# Changes to a nanobody against a bacterial response regulatory domain-containing protein

Target, a bacterial response regulatory domain-containing protein: MNIWIVEDDAGYRRNLRMSLELEDGIAVGRVFPSCVEFFEALGEETPPDVVLMDLGLPGMNGIEAIRKLSSETPELKVMVLTVFKEKRNVREAMNAGAAGYLLKESDGPEIIKALQEVFAGVSD

Starting nanobody (VHH), numbered sequentially along its chain: QVQLVESGGGLVQAGGSLRLSCTASGRTSDIIVMAWFRQAPGKERDRVSAISEDGGGTWYHDSVKGRFTISRDNAKNTVYLQMNSLKPEDTAVYYCAAIDISSGIYVSNYDYWGQGTQVTVSS

Predicted structure:
């Protein structure tokens, strides 16, 4: 499973990458501080299986980014990983087409389990 | 305090179609995702498809993409699974499940489960 991360906090981004790469079968291919850099790379490179996306990104609203991905890159699965726990944000993300929604307080095993569930059923 | 009731299961020949229905009742205002799971004998329960509250988000297991369609009728609090081109491998008990936003923010934490409906696909 190849994963990209979109997260503006450099420390959290670094720690998350380290935690995920401990799991066999997970590779973190790219990390981005913003949606702008993420969308640029997406236009030029093979997409990941899953993108972990924070909603609190500078510039483009994270919900708007999810909606754009759902319409333009529907095979790419978006997992939200954010500090925002308000019901409105969760509803909006899921309605925009997010494959899942996690809080940053989740530990590494919980995130890996959620990623595996989102990725499940790719064998043909 | 949500109840989920499935219907529409049965016996069908390979290549045939079925439509499953799941009606939610009770305190449904906090339900953000409804899903179909299936479990064949001796196997783990797997998510088949899911749909968001307003229908804007849909998800499919790769083994059913192009054959199954999830939809909802919010006026009836009902979610449907249209299953086409059925294969013997689709034989399972199908469960409706729902995520309550109040109990967690995890896609994998389904709070409510139906009793299940049997789907049997004969060769």
């Amino acid at each position: 499973m190849n994963i990209w991360i979109v997260e503006d906090d450099a420390g959290y981004r670094r720690n998350l990458r380290m935690s995920l790469e401990l799991e066999d079968g997970i590779a973190v291919g790219r990390v981005f501080p913003s949606c702008v850099e993420f969308f640029e790379a997406l236009g030029e490179e093979t997409p990941p299986d899953v993108v972990l996306m924070d909603l609190g990104l500078p510039g483009m609203n994270g919900i708007e980014a999810i909606r754009k991905l759902s319409s333009e890159t529907p095979e790419l699965k978006v997992m939200v990983l954010t500090v925002f726990k308000e019901k409105r944000n969760v509803r909006e993300a899921m309605n925009a087409g997010a494959a899942g929604y996690l809080l940053k307080e989740s530990d590494g095993p919980e995130i890996i389990k959620a990623l595996q569930e989102v990725f499940a059923g790719v064998s043909d | 305090q949500v109840q989920l009731v499935e219907s529409g299961g049965g016996l069908v020949q390979a290549g045939g179609s079925l439509r499953l229905s799941c009606t939610a009742s009770g305190r449904t205002s906090d339900i953000i995702v409804m899903a179909w799971f299936r479990q064949a004998p001796g196997k783990e329960r797997d998510r088949v498809s899911a749909i968001s509250e307003d229908g804007g988000g849909t998800w499919y297991h790769d083994s059913v993409k192009g054959r199954f369609t999830i939809s909802r009728d919010n006026a009836k609090n009902t979610v449907y699974l249209q299953m086409n081109s059925l294969k013997p491998e689709d034989t399972a008990v199908y469960y409706c499940a729902a995520i309550d936003i109040s109990s967690g923010i995890y896609v994998s934490n389904y709070d409510y489960w139906g009793q299940g409906t049997q789907v049997t696909v004969s060769s």

All structures and effects on binding described here were predicted by computation, and none was measured.

## p.Asp30Glu/p.Trp59Thr

The predicted effect of p.Asp30Glu/p.Trp59Thr on binding was detrimental, and the starting design remained the current lead. In CDR1, Asp30 had formed a salt bridge with target Arg91, and the longer glutamate also reached target Lys87. Binder Ile101 gained packing against the same arginine, while CDR2 position 59 had no stable contact before or after. These contacts did not explain the decline.

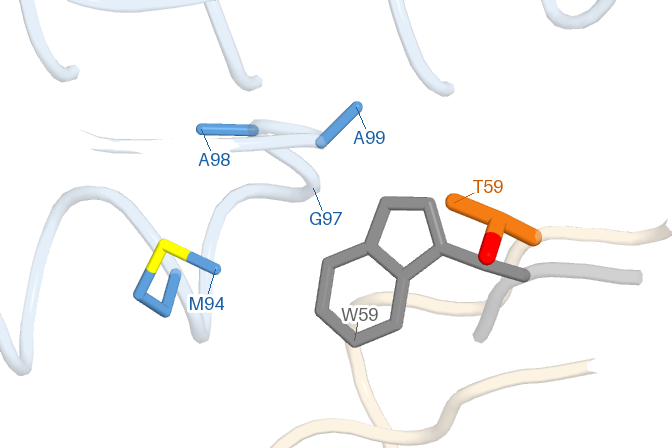
The p.Trp59Thr change near target Met94, Gly97, Ala98 and Ala99, with the old side chain gray, the new one orange and target residues blue. In every panel, a dashed line is a polar contact in that particular model; the text goes by what most predictions agree on, which may be fewer bonds.

## p.Ile99Arg/p.Ile105Val

In silico, p.Ile99Arg/p.Ile105Val left affinity about the same, and it was not carried forward. In CDR3, Arg99 grazed target Met94, where isoleucine had made no lasting contact. Shortening Ile105 to valine preserved packing against target Leu103 but gave up target Val90. New packing between binder Val33 and target Met94 may have offset that loss.

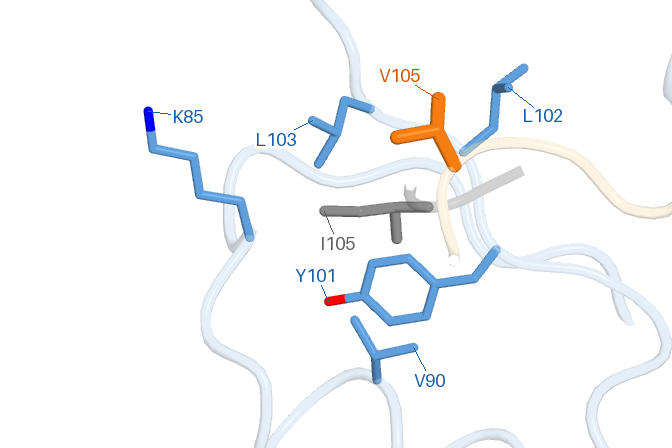
The p.Ile105Val change among target Lys85, Val90, Tyr101 and Leu103.

## p.Ser52Asn/p.Tyr106Arg

As for p.Ser52Asn/p.Tyr106Arg, the candidate was predicted to bind far worse than the current lead. In CDR2, Ser52 had hydrogen-bonded to target Asn95, and in CDR3, Tyr106 had rested against target Leu102. The candidate could not be placed reliably on the target, so crowding at position 52 and a charge beside the leucine were only possible explanations.

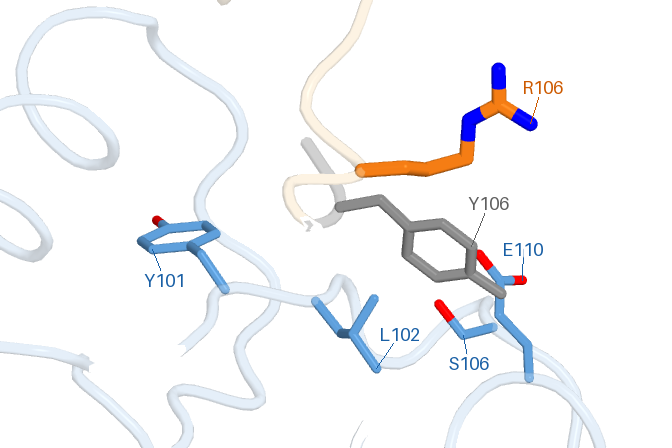
The p.Tyr106Arg change with target Tyr101, Leu102, Ser106 and Glu110.

## p.Ile32Phe/p.Ile101Val

With p.Ile32Phe/p.Ile101Val in place, modelled binding was weaker than for the current lead. Ile32 in CDR1 had brushed target Val90, Arg91 and Met94, while Ile101 in CDR3 had packed against target Lys87 and Val90. A bulky ring and a shorter branch may have fitted this patch poorly, but no dependable binding arrangement emerged to show it.

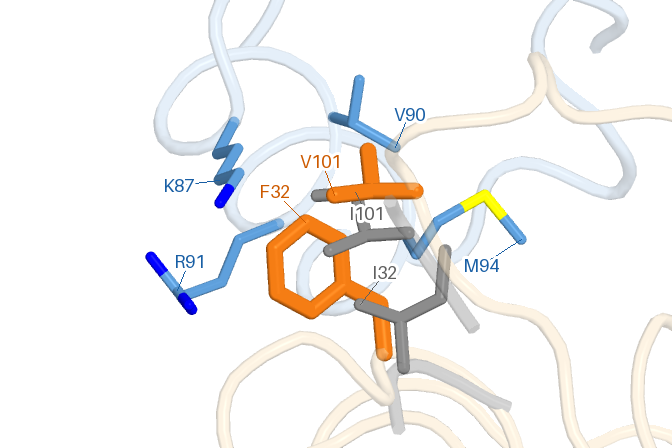
The p.Ile32Phe/p.Ile101Val changes beside target Lys87, Val90, Arg91 and Met94.

## p.Ile32Gly/p.Ile101Gly

The computed effect of p.Ile32Gly/p.Ile101Gly on binding was detrimental. Lacking side chains, neither position held on to the target helix, and the nanobody shifted. Binder Ser52 let go of target Asn95, and binder Glu53 moved its salt bridge from target Arg91 to Lys87. A new hydrogen bond from framework Arg47 to the backbone of target Ala99 apparently did not make up for the lost hydrophobic packing.

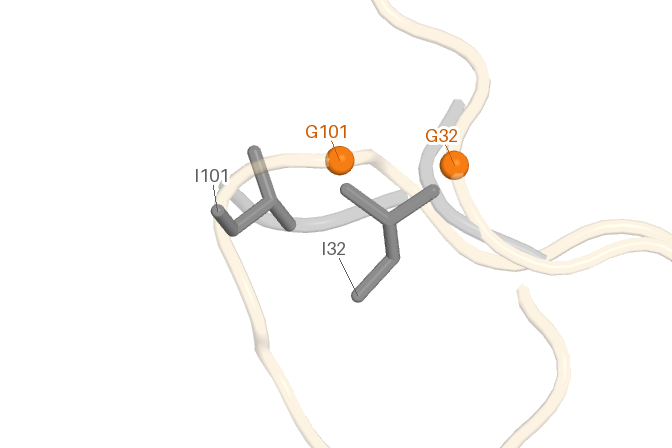
The p.Ile32Gly/p.Ile101Gly changes, with the old binder laid onto the new pose.

## p.Ser52Thr/p.Ser108Arg

In silico, p.Ser52Thr/p.Ser108Arg lowered affinity sharply. Threonine kept a hydroxyl at binder position 52 but added a methyl branch near target Asn95. In CDR3, Ser108 had only skimmed target Glu117. An arginine could in principle pair with that glutamate, but the complex was too uncertain to assign contacts or to blame either change.

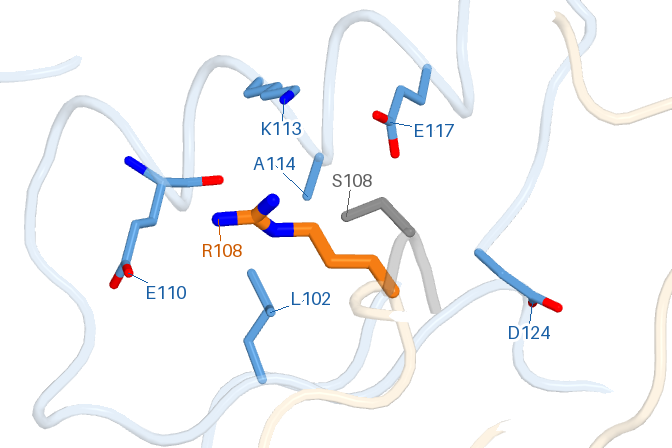
The p.Ser108Arg change near target Leu102, Lys113, Ala114 and Glu117.

## p.Asp54Ser/p.Ile101Leu

As for p.Asp54Ser/p.Ile101Leu, the nanobody ended up with worse predicted binding. In CDR2, Ser54 retained the aspartate's packing and backbone hydrogen bond with target Asn95 and added side-chain hydrogen bonding. Binder Leu101 lay against target Lys87 and Val90, as isoleucine had. No lost contact accounted for the result, although the missing charge or altered branching may have mattered.

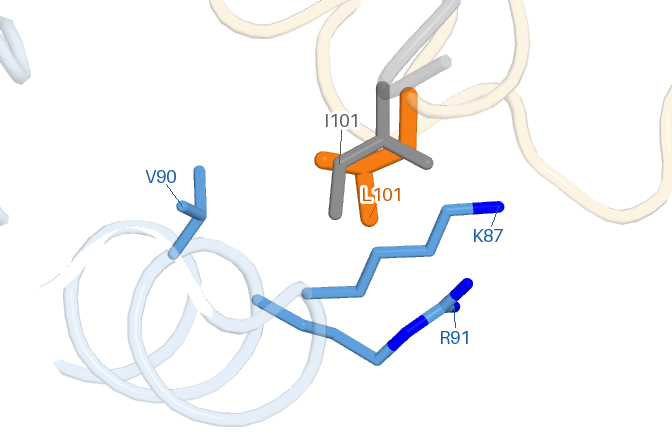
The p.Ile101Leu change beside target Lys87, Val90 and Arg91.

## p.Ser52Gly/p.Ile101Leu

With p.Ser52Gly/p.Ile101Leu in place, binding was predicted to be weaker than for the current lead. Glycine removed the hydroxyl that had bonded to target Asn95, and in the shifted complex, binder Glu53 and Asp54 lost their backbone hydrogen bonds to that asparagine too. Binder Leu101 kept target Lys87 but traded Val90 for Arg91. Gains elsewhere, including contacts from binder Thr58 and Trp59 to the target's C-terminal end, seemed a poor substitute.

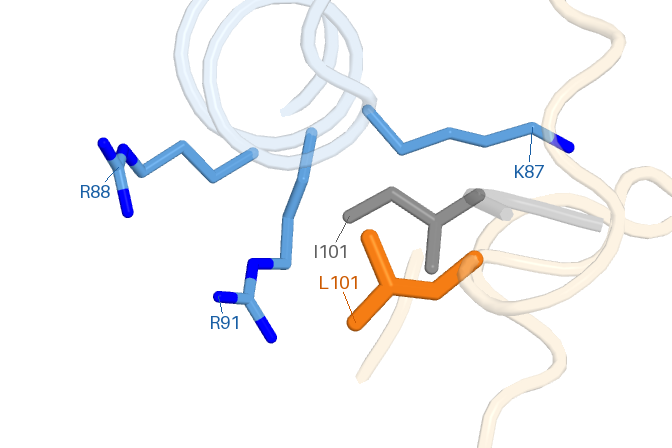
The p.Ile101Leu change near target Lys87, Arg88 and Arg91, with the old binder laid onto the new pose.

## p.Asp54Leu/p.Ile105His

The modelled effect of p.Asp54Leu/p.Ile105His on binding was unfavorable. Binder Leu54 preserved the contacts with target Asn95, but His105 lost the isoleucine's packing against target Val90 and Leu103. A polar ring probably suited that hydrophobic surface less well, though the changes were not tested separately.

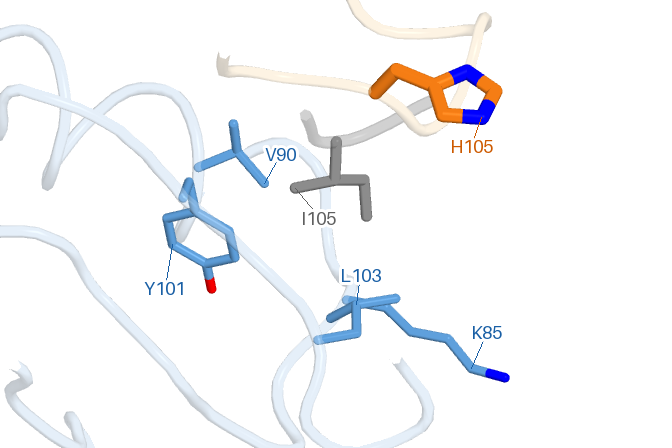
The p.Ile105His change among target Lys85, Val90, Tyr101 and Leu103.

## p.Trp59Val/p.Ile105Trp

In silico, p.Trp59Val/p.Ile105Trp reduced affinity for the target. Binder position 59 again had no stable contact. Trp105 failed to settle against target Val90 and Leu103, and nearby binder Val107 came away from target Gly100. This suggested that position 105 needed a compact shape as well as hydrophobicity.

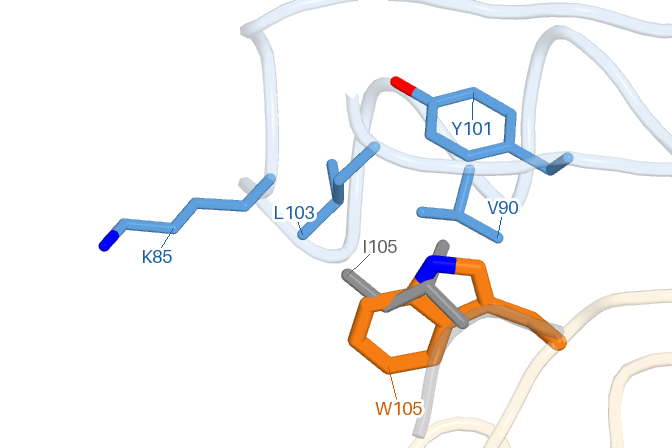
The p.Ile105Trp change with target Lys85, Val90, Tyr101 and Leu103.

## p.Asp30Gly/p.Ile105Val

As for p.Asp30Gly/p.Ile105Val, the candidate was expected to bind far worse, and its position on the target was uncertain. Glycine removed the carboxylate that had paired with target Arg91. Since binder Val105 had been tolerated alongside Arg99, the loss of Asp30 was the likelier cause, although no candidate isolated it.

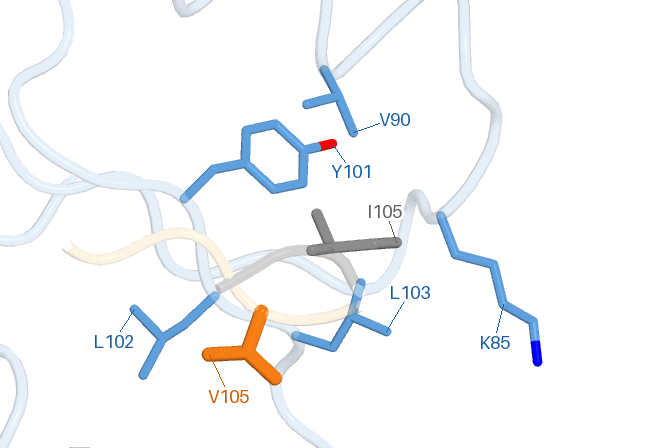
The p.Ile105Val change beside target Val90, Tyr101, Leu102 and Leu103.

## p.Ser52Leu/p.Val107Leu

With p.Ser52Leu/p.Val107Leu in place, computed binding was weaker than for the current lead, still the starting design. The nanobody docked differently. Its Leu52, with no hydroxyl to offer target Asn95, lay against target Met94. CDR3 position 107 left target Met94 and Gly100 for Asp124. The larger side chains may not have fitted the original arrangement.

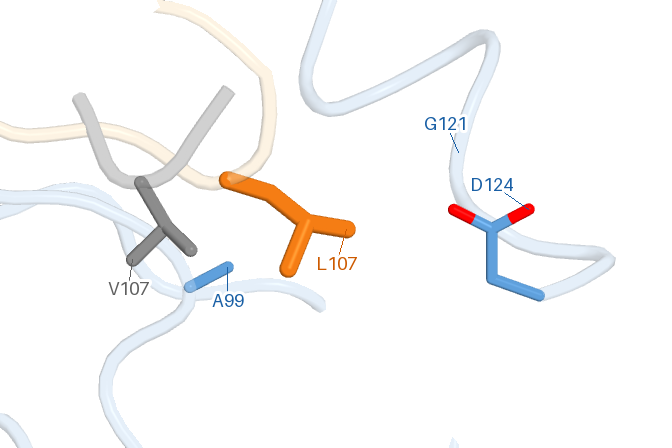
The p.Val107Leu change near target Ala99, Gly121 and Asp124, with the old binder laid onto the new pose.

## p.Tyr106Asn/p.Ser108Leu

The predicted effect of p.Tyr106Asn/p.Ser108Leu on binding was favorable, and this candidate became the current lead. Binder Asn106 still packed against target Leu102, and its amide added a hydrogen bond to the backbone of target Leu103. Where binder Ser108 had only skimmed the surface, leucine reached Ala114 and Val118 on a target helix. Either the bond to the strand or the nonpolar packing could have supplied the gain, or both together.

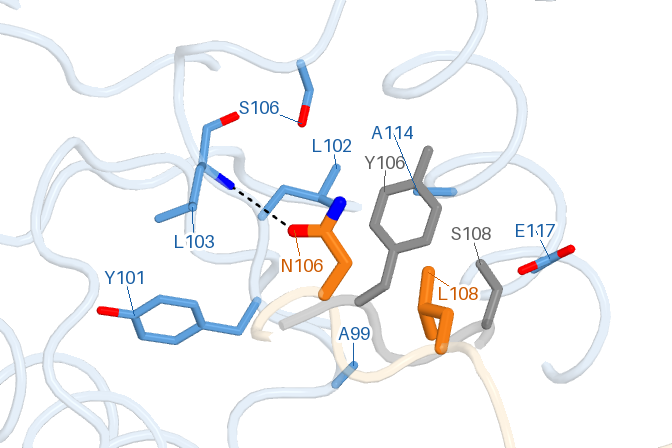
The p.Tyr106Asn/p.Ser108Leu changes with target Leu102, Leu103, Ala114 and Glu117.

## p.Ile51Trp/p.Asn109Gly

In silico, p.Ile51Trp/p.Asn109Gly raised affinity, and both changes joined the current lead. Neither position had made a lasting contact before. Trp51 in CDR2 only grazed target Asn95, whereas Gly109 in CDR3 formed a backbone-to-backbone hydrogen bond with target Ala99, perhaps allowed by glycine's conformational freedom.

The nanobody also shifted, bringing its Ile32 against target Lys87 and Val90 and its Val33 against target Arg91. Binder Ser29, Asp30 and Glu53 lost their polar links to that arginine, which suggested that these were dispensable in the new arrangement.

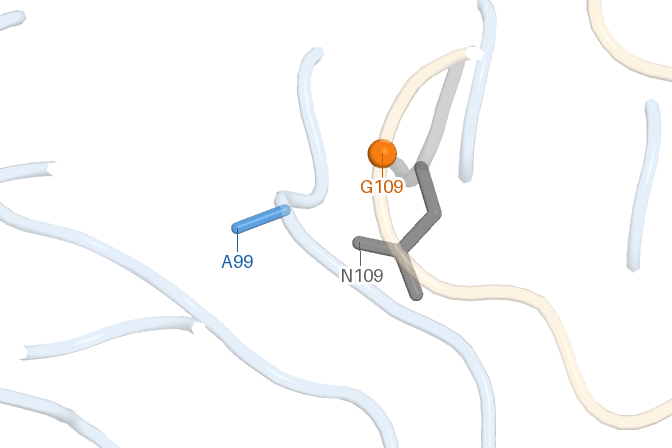
The p.Asn109Gly change beside target Ala99, with the old binder laid onto the new pose.

## p.Ile32Leu/p.Ser52Asn

As for p.Ile32Leu/p.Ser52Asn, predicted binding ended up far worse, and the current lead stood. Binder Leu32 kept target Val90 and Arg91 but lost Lys87, while binder Asn52 packed against target Arg91 and Asn95 as serine had. Such small differences did not explain so large a drop. Every candidate replacing Ser52 had fared worse, though each carried another change.

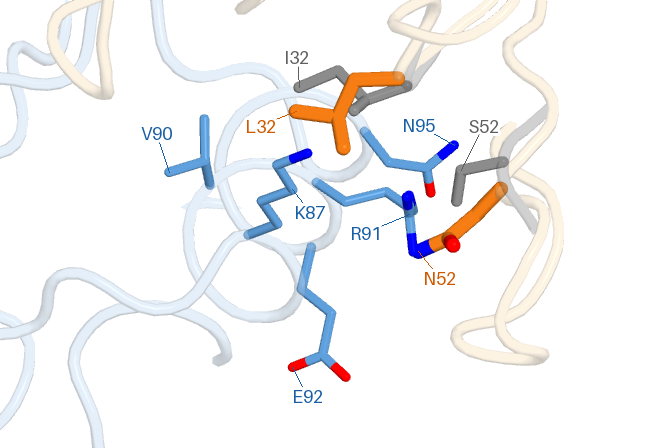
The p.Ile32Leu/p.Ser52Asn changes near target Lys87, Val90, Arg91 and Asn95.

## p.Gly56Ser/p.Gly57Ser

With p.Gly56Ser/p.Gly57Ser in place, modelled binding was stronger than for the current lead, and both changes were kept. These CDR2 serines hydrogen-bonded to target Glu92, and the backbone bond to target Asn95 passed from binder position 56 to 57. Binder Ser52 also bonded to the glutamate while losing its packing against the asparagine. Hydroxyls suit a carboxylate, and this cluster plausibly outweighed any repulsion from binder Asp54, now close by.

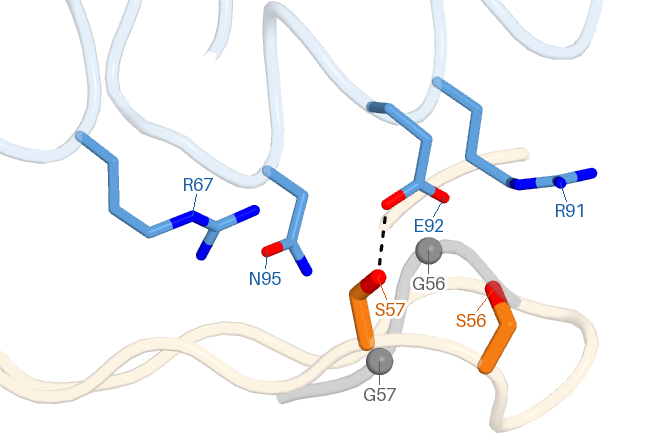
The p.Gly56Ser/p.Gly57Ser changes with target Arg67, Arg91, Glu92 and Asn95.

## p.Ile51Trp/p.Gly56Ser/p.Gly57Ser/p.Tyr106Asn/p.Ser108Leu/p.Asn109Gly

The best design overall combined these changes. It was predicted to bind far better than the starting nanobody, with a confidently modelled interface.

Final sequence: QVQLVESGGGLVQAGGSLRLSCTASGRTSDIIVMAWFRQAPGKERDRVSAWSEDGSSTWYHDSVKGRFTISRDNAKNTVYLQMNSLKPEDTAVYYCAAIDISSGINVLGYDYWGQGTQVTVSS

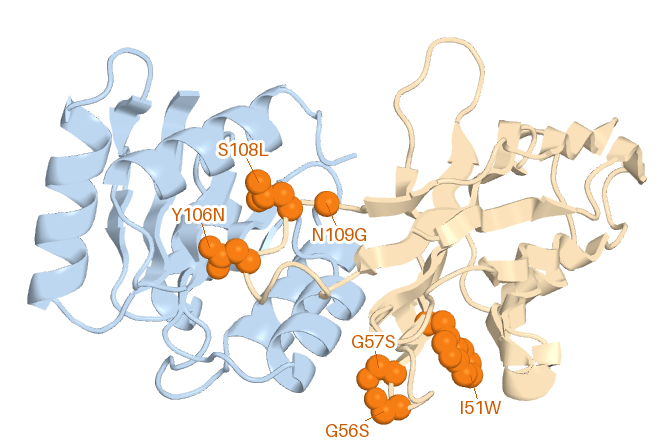
The whole final complex, with the target pale blue, the binder pale orange and side chains that differ from the start as orange spheres.

## What this target wants from a binder

The predictions favored small hydroxyl side chains at binder positions 52, 56 and 57, facing target Glu92 and Asn95. Beside them in the final model, the acidic Glu53 paired with target Lys87 and Arg91, and binder Asp54 with that same arginine. Binder Trp59, initially without stable contacts, ended up against target Ser70, Asn95 and Ala96.

Branched aliphatic residues carried much of the packing: binder Ile32, Ile101, Ile105 and Val107 together covered target Lys87, Val90, Met94 and Leu103. In CDR3, the predictions also favored an amide at 106 to reach the target backbone, leucine at 108 against target Ala114, and glycine at 109 beside target Ala99.

Because changes came in pairs, the warnings remained inferences. The predictions argued against replacing binder Ser52, Ile32 or Ile101, removing the charge at 54, placing a ring at 105, or introducing arginine at 106 or 108.